# Tuning a minibinder against an acyl carrier protein

The target is an acyl carrier protein from Pseudonocardiaceae, one of a family of small proteins that shuttle growing acyl chains between enzymes. Its binding site is mostly helical, with a hydrophobic patch bordered by acidic side chains.

Target sequence: MTSNDVLERISAIVAEVGVLPVGEVAPEKFFADDLDIDSLGMVEISATVEDSLGVSIPDEELAELATVGALVDYVSARAVTAAAG

Starting binder, 94 residues: SLSPEELRRELREYFRAARQALRIAEDALERKRRGDPRAEEELIEALERIAELRGRIYRARNELAEMGENTSFYDRAYEEVVERHARFLEELNQ

Backbone model:
Amino acid sequence: MTSNDVLERISAIVAEVGVLPVGEVAPEKFFADDLDIDSLGMVEISATVEDSLGVSIPDEELAELATVGALVDYVSARAVTAAAG
Amino acid sequence: SLSPEELRRELREYFRAARQALRIAEDALERKRRGDPRAEEELIEALERIAELRGRIYRARNELAEMGENTSFYDRAYEEVVERHARFLEELNQ
Repeated sequence: MTSNDVLERISAIVAEVGVLPVGEVAPEKFFADDLDIDSLGMVEISATVEDSLGVSIPDEELAELATVGALVDYVSARAVTAAAG
Repeated sequence: SLSPEELRRELREYFRAARQALRIAEDALERKRRGDPRAEEELIEALERIAELRGRIYRARNELAEMGENTSFYDRAYEEVVERHARFLEELNQ
């Protein structure tokens, strides 16, 4: 799974959770400040990422992933590793 | 008897269910405003489910706290569920 594939999948998840046009979701966007996604929404994003992409995100890491790009980077690093193993 | 990891997984599942129930409540409230005859019952059912989930979240969070685990992330999410639930209850009564 490529990083671009992860970006597309994460963008769809974030758009669905935030009830946003997918075009509003971009790597530079902040979940809270730009997309108005609160802590409850972040829990759902994390659960959906685990269900869809098989990547578990510890609570402490999730709290530090402030932008869409940070989430994409986190998942990309682990999705590539899971596919290789 | 559950481990911290199992409690965290339960919490994530409860919060996901609570968010889904809040979404159902929002959709039902909108349909009630448009005159859908089934919307009020659906709104009530969603709010009752949220109330049950609040109890489960609170209990699981307390178990984590008793084990010395950090619950700050869940406490913030819980506050959001409580606030949204209360607002829907107000809308139902008026």

All structures and outcomes described here are model predictions, and none comes from an experiment.

The binder meets the site with helices 1 and 3. From helix 1, F15 rests on target L40 and V43, while arginines reach target E44, D51 and D59. Helix 3 lays F73, Y74, A77, E80 and V81 across the surface between target D38 and D59. Each new design is made from the best design so far and compared with it. Mutations are always in the binder.

## The acidic rim around target D59 and D38

Y74→H, in the binding region of helix 3, has a roughly neutral influence on predicted binding. Like tyrosine, histidine lies against target D59 and hydrogen bonds to it, so one polar ring seems to stand in for the other. Elsewhere, binder F73 gains contact with target S39, and binder R19 loses its packing against target V17. The starting design stays.

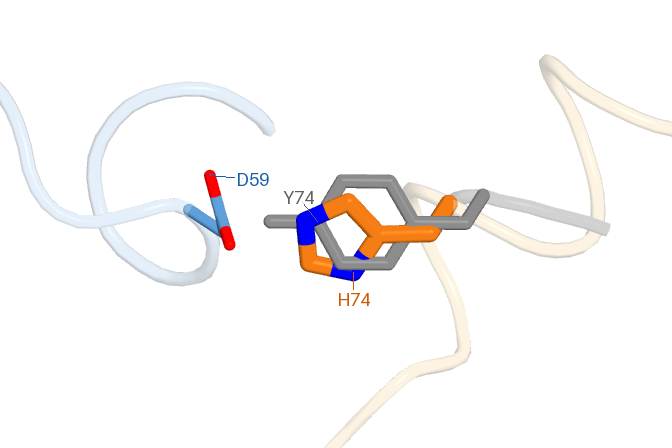
Y74→H beside target D59, with the old side chain in gray, the new one in orange and the target in blue. The close-ups each come from a single predicted structure, whose polar contacts are dashed; the text goes by what most predictions agree on, which may be fewer bonds.

Carrying R8→K and R12→Q in helix 1, the binder is predicted to bind much like the starting design. Both positions give up their salt bridges to target D59. K8 finds no lasting partner, and Q12 leaves target V43 and the I57 backbone to lean on target A47. The contacts do not explain why these losses cost so little. Neither mutation is kept.

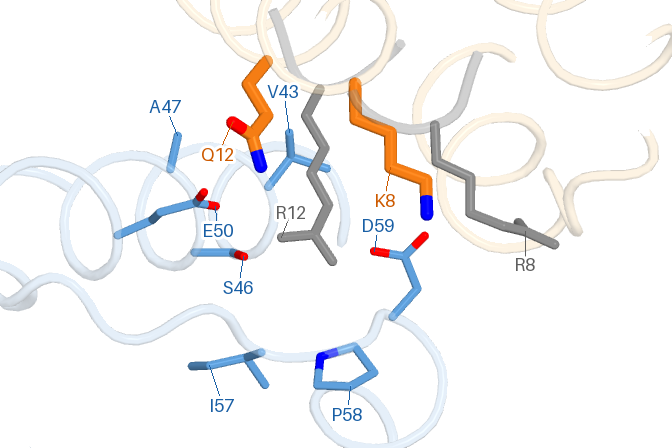
R8→K and R12→Q near target V43, A47, I57 and D59.

Against the starting design, Y74→L with E80→T likely wins on predicted binding by a large margin. On helix 3, L74 still touches target D59, without tyrosine's hydrogen bond. Binder E80 hydrogen bonds to the backbone of target S39 and L40 but holds its negative charge near target D38, whereas the smaller, uncharged T80 simply rests against L40. Binder F73 also extends its contacts to target S39 and A63. Less repulsion or a better seated helix could account for the gain, and this design cannot separate the two mutations. Both are carried forward.

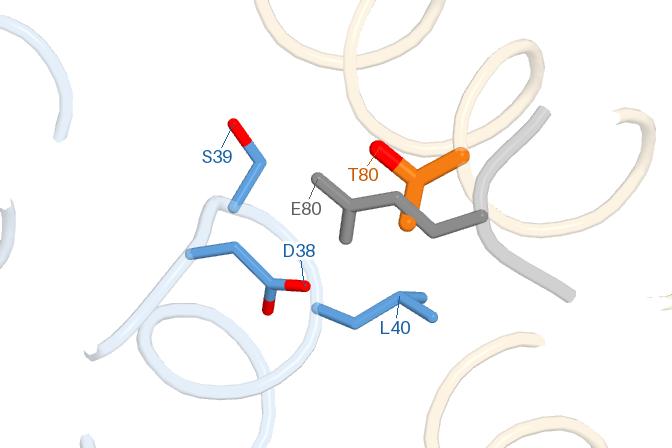
E80→T beside target D38, S39 and L40.

## The target helix from S39 to D51 and its flanks

In the R19→H variant, the modelled interaction with the target is strengthened. The arginine on helix 1 forms a salt bridge with target E44, hydrogen bonds to the V17 backbone and lies over L40 and G41. Histidine keeps contact with target L40 and E44 and hydrogen bonds to the latter. Binder R16 also gains a hydrogen bond to target T48, and binder A77 meets target L40, so the shorter side chain may let its neighbors settle. H19 joins the best design so far.

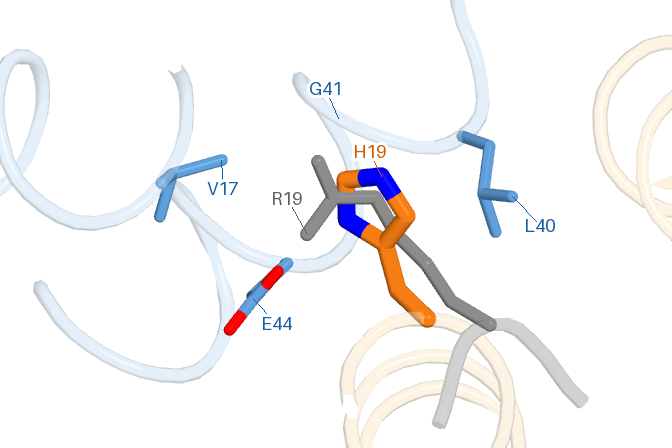
R19→H among target V17, L40, G41 and E44.

F73→N with L74→Y likely disfavors complex formation in the model. The F73 ring on helix 3 spans target S39, V43, D59, L62 and A63, a surface that the small, polar asparagine only grazes. Y74 regains its hydrogen bond to target D59. Lost hydrophobic coverage is a plausible cause, although the returning tyrosine may share the blame. The binder keeps F73 and L74.

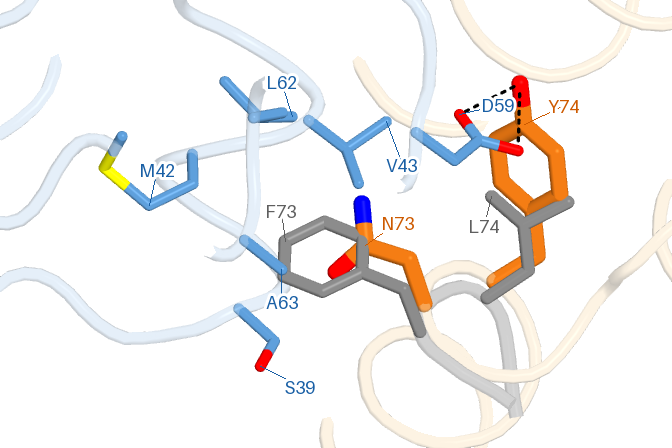
F73→N and L74→Y facing target S39, V43, D59, L62 and A63.

The model suggests that R9→K with N70→L hinders recognition of the target. On helix 1, R9 forms a salt bridge with target E50, while the shorter lysine merely brushes target D51. Position 70 lies in a binder loop and has no stable target contact with either side chain. The cost could come from the missing salt bridge or from a loop less suited to leucine. Both mutations are dropped.

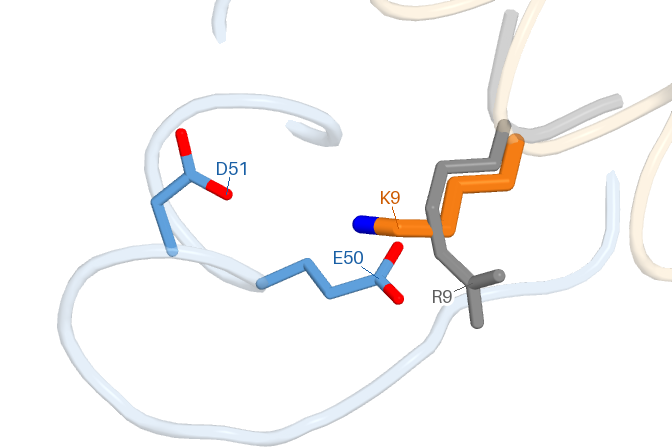
R9→K near target E50 and D51.

T80→E, at the interface on helix 3, has little influence on predicted binding. The restored glutamate still touches target L40 and again sits against the like-charged target D38. That repulsion is apparently cheap, which points to Y74→L as the likelier source of the earlier large gain, though binder position 19 has changed in the meantime. T80 stays.

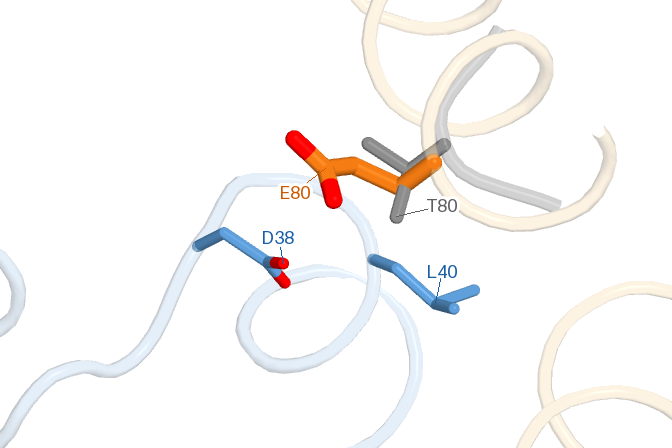
T80→E beside target D38 and L40.

Carrying R16→K and A77→G, the binder is expected to bind far worse than the best design so far. On helix 1, lysine keeps arginine's contacts with target E44 and A47 and trades a hydrogen bond to T48 for a salt bridge to D51. On helix 3, glycine lacks the methyl group that fits against target S39 and L40. Glycine also tends to destabilize helices, making it a reasonable suspect, but its effect is not isolated. R16 and A77 remain.

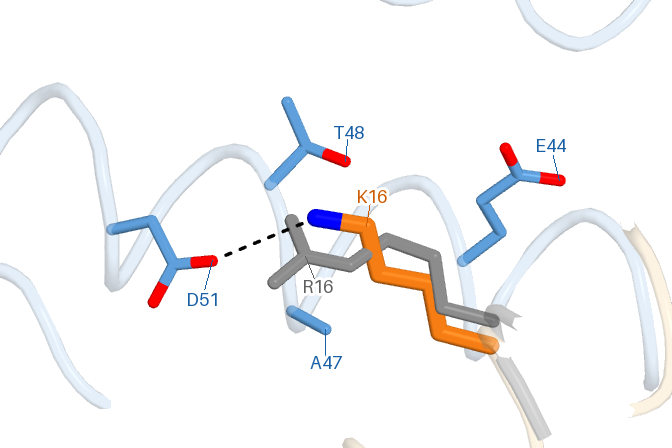
R16→K with target E44, A47, T48 and D51.

## The surface around target L40 and E44

Against the best design so far, F15→L likely comes out ahead on computed binding. Both side chains reach from helix 1 to target L40 and V43, so the visible changes lie nearby. Binder R12 switches its salt bridge from target E50 to D59, binder R16 settles against target T48, and binder Q20 gains a hydrogen bond to target E44 as binder H19 loses its packing there. Leucine may cover the hydrophobic patch while leaving more room for its polar neighbors. L15 is carried forward.

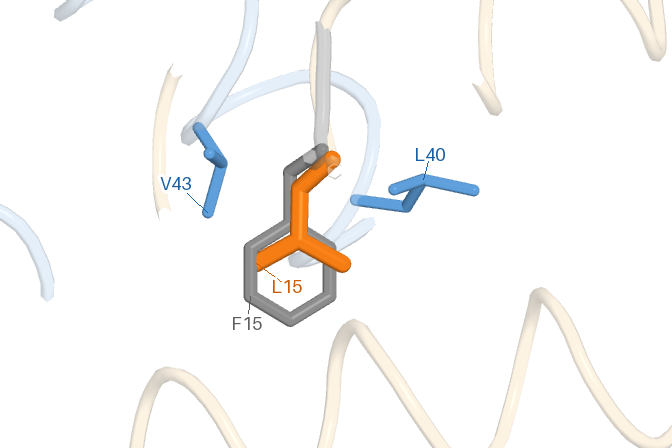
F15→L over target L40 and V43.

In the variant with H19→S and Q20→H, the predicted interaction is weakened. Serine still contacts target L40 and hydrogen bonds to target E44, but H20 only skims E44 and loses glutamine's hydrogen bond. Further along helix 1, R23 slips off target V19. Either the lost bond or the reduced bulk at position 19 could be responsible. H19 and Q20 are retained.

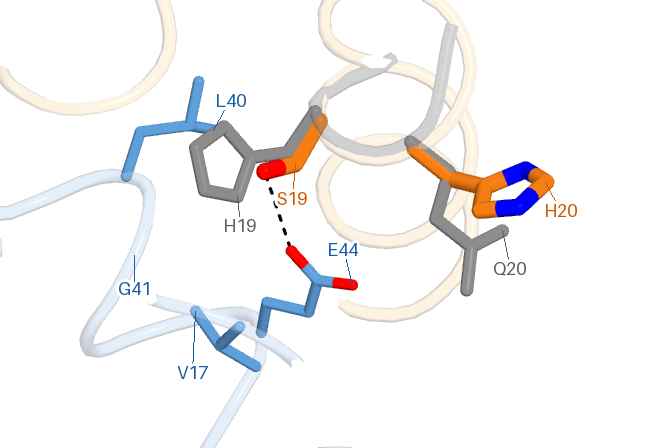
H19→S and Q20→H near target V17, L40, G41 and E44.

R76→Q with T80→E likely leaves modelled complex formation about unchanged. Position 76 on helix 3 hardly reaches target S39 as either arginine or glutamine. E80 again approaches target D38 while touching L40, and the backbone of binder A77 gains a hydrogen bond to target S39. With no clear net benefit, neither mutation is adopted.

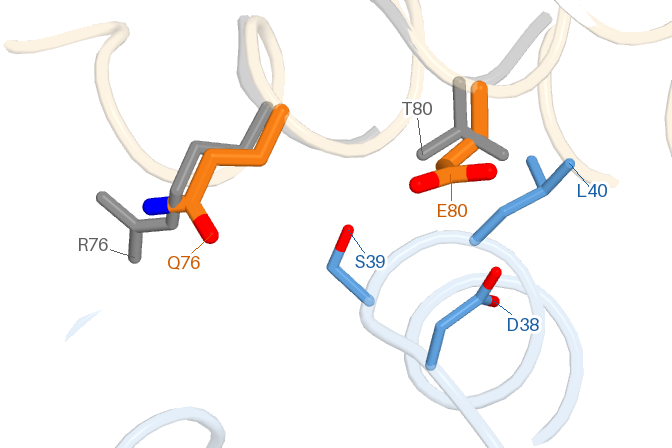
R76→Q and T80→E beside target D38, S39 and L40.

According to the model, R23→N hinders recognition of the target. The arginine extends from helix 1 to lie along target V19 and form a salt bridge with target E44. Asparagine is short and uncharged, and makes only glancing contact with target V17 and V19. The position appears to need reach, positive charge or both, and R23 stays.

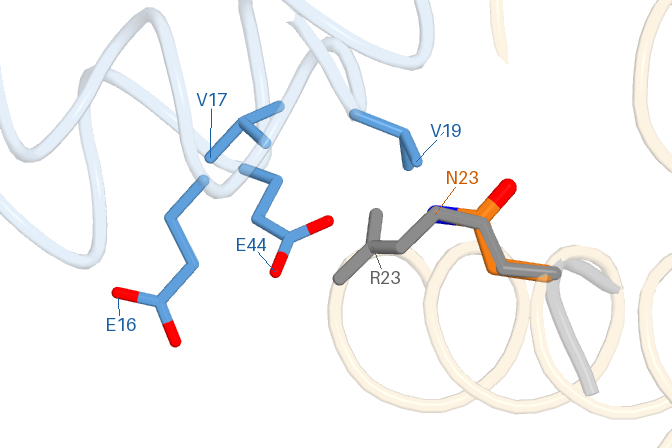
R23→N near target E16, V17, V19 and E44.

T80→E alone, now in the binder that carries L15, is again about neutral for predicted binding. Threonine touches target L40, and glutamate keeps that contact while adding one with the acidic target D38. Perhaps this edge of the interface is open enough for water to screen the charges. T80 is retained.

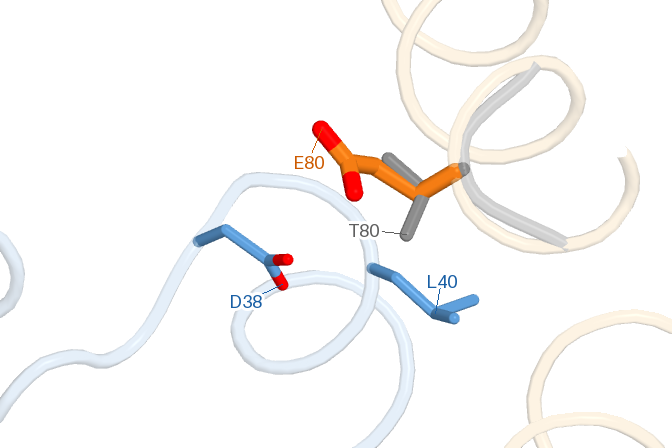
T80→E next to target D38 and L40.

With R23→V and T80→E, the binder is predicted to bind far worse than the best design so far. Valine loses both the contact with target V19 and the salt bridge to target E44, and binder R16 no longer lies against target T48. E80 takes its usual place by target D38 and L40. Because T80→E alone is neutral in this same binder, R23→V probably causes the loss. Valine lacks reach and charge, and its branching near the backbone suits a helix poorly. The pair is discarded.

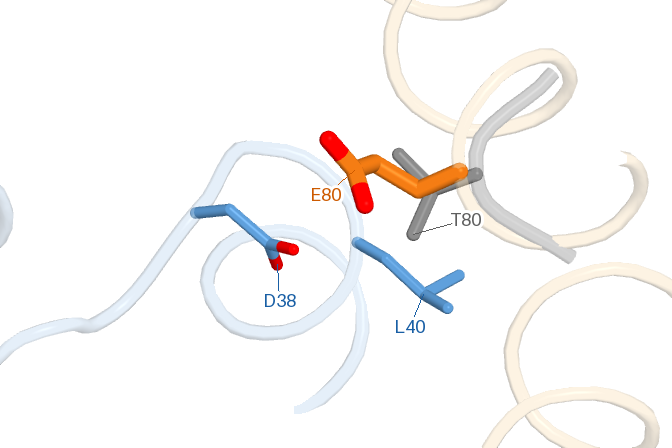
T80→E with target D38 and L40.

## Helices 1 and 3 across the site

Against the best design so far, R12→L likely loses heavily on predicted binding. Leucine preserves the contact from helix 1 to target V43 but cannot form the salt bridge to target D59. Binder R16 and R23 also lose their packing against target T48 and V19, respectively. Glutamine is tolerated here in the starting binder alongside R8→K, so lost charge may be only part of the story, and a nonpolar tip may be especially ill suited to these acidic surroundings. R12 stays.

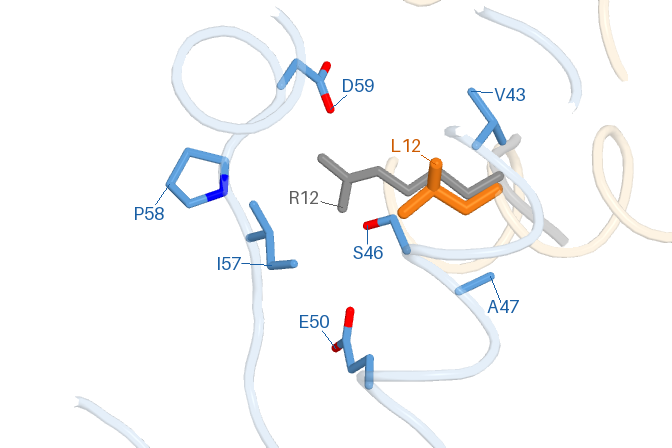
R12→L among target V43, S46, E50, I57 and D59.

In the R76→H variant, the computed interaction is preserved. Both side chains make only faint contact from helix 3 to target S39. Together with the glutamine result, this suggests that position 76 contributes little to the interface. The binder keeps R76.

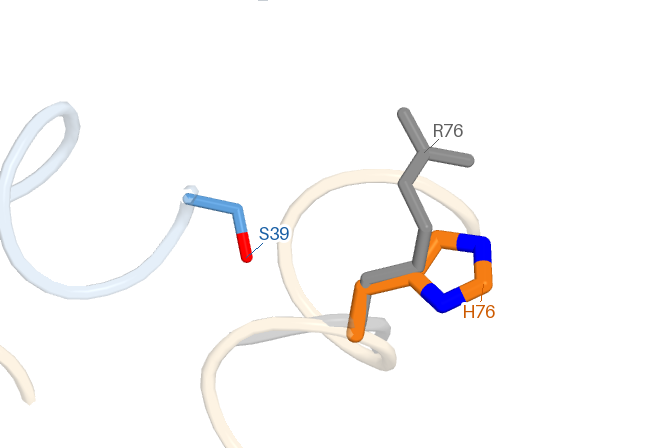
R76→H near target S39.

R23→K likely leaves complex formation largely unaffected in the model. Lysine keeps the contact with target V19 and the salt bridge to target E44, and adds a hydrogen bond to the target V17 backbone. Set beside asparagine and valine, it supports the inference that a long, positive side chain is what matters here. It offers no clear gain, so R23 remains.

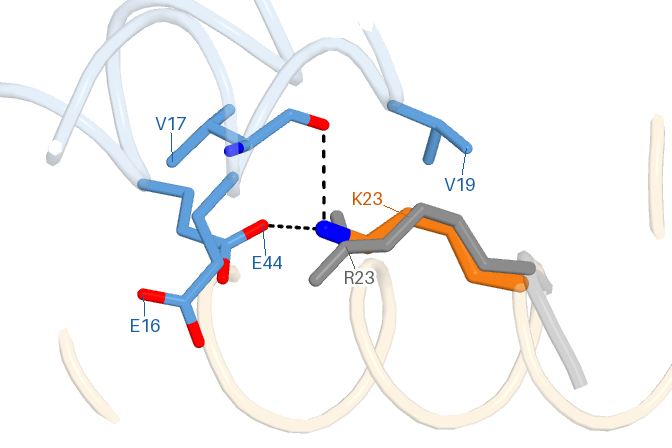
R23→K near target E16, V17, V19 and E44.

The model suggests that R12→K makes little difference to recognition of the target. Like arginine, lysine lies against target V43 and pairs with target D59. It adds hydrogen bonds to target S46 and the I57 backbone, while binder Q20 loses its bond to target E44. A hydrocarbon stem with a polar tip seems to suit this boundary between hydrophobic and acidic surface. R12 is kept.

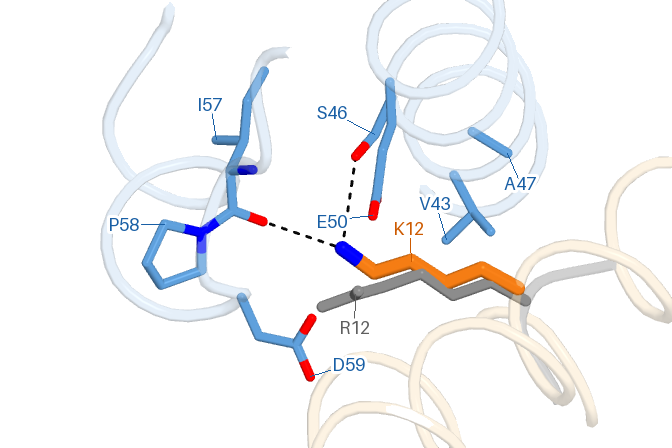
R12→K among target V43, S46, I57 and D59.

L22→F, at the margin of the binding region on helix 1, strongly disfavors predicted binding. Leucine scarcely reaches target L40, whereas phenylalanine sits against it. Binder H19 gains packing with target G41 and E44, while binder R16 loses its packing with target T48. These contacts do not explain so large a drop, though the bulky ring may crowd the binder's own helices. L22 stays.

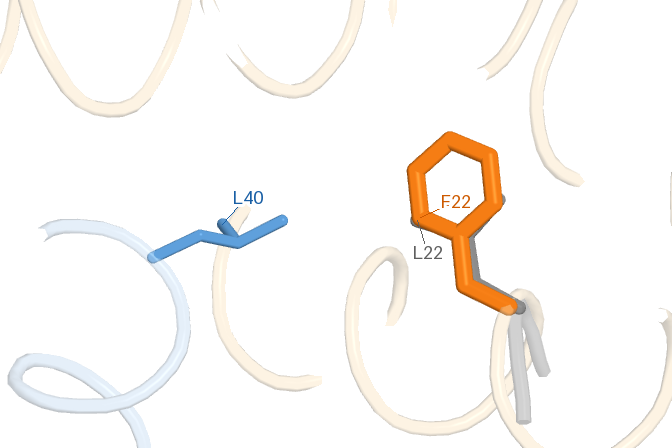
L22→F beside target L40.

## The whole interface

The best design overall carries F15→L, R19→H, Y74→L and E80→T. It is predicted to bind far better than the starting design, and its interface is modelled with confidence.

Final sequence: SLSPEELRRELREYLRAAHQALRIAEDALERKRRGDPRAEEELIEALERIAELRGRIYRARNELAEMGENTSFLDRAYETVVERHARFLEELNQ

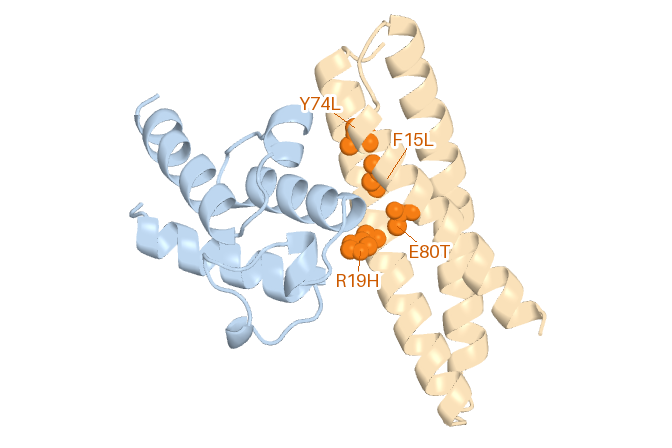
The final complex, with the target in pale blue, the binder in pale orange and the side chains that differ from the start as orange spheres.

The predictions favor a binder that covers target L40 and V43 with compact side chains. Leucine does better than phenylalanine at binder position 15, and histidine does better than arginine at 19, where it touches target L40 and hydrogen bonds to target E44. On helix 3, A77 and V81 complete the cover of target L40, while the broad F73 ring spans target V43, L62 and A63. Leucine appears preferable at binder position 74, though the evidence for F73, L74 and A77 comes from paired mutations.

Around this center, the predictions favor long, polar and mostly positive side chains that reach the acidic rim. Arginine or lysine serves at binder position 12, facing target D59, and at 23, facing target E44. Binder R9, R16 and Q20 engage target E50, D51 and E44, respectively, and look worth keeping, although none is tested alone. Binder positions 76 and 80 tolerate the alternatives tried.

The changes to avoid, by these predictions, are a nonpolar side chain such as leucine at binder position 12, a short uncharged one at 23 and a bulky ring at 22. Shrinking F73 or A77 also looks risky.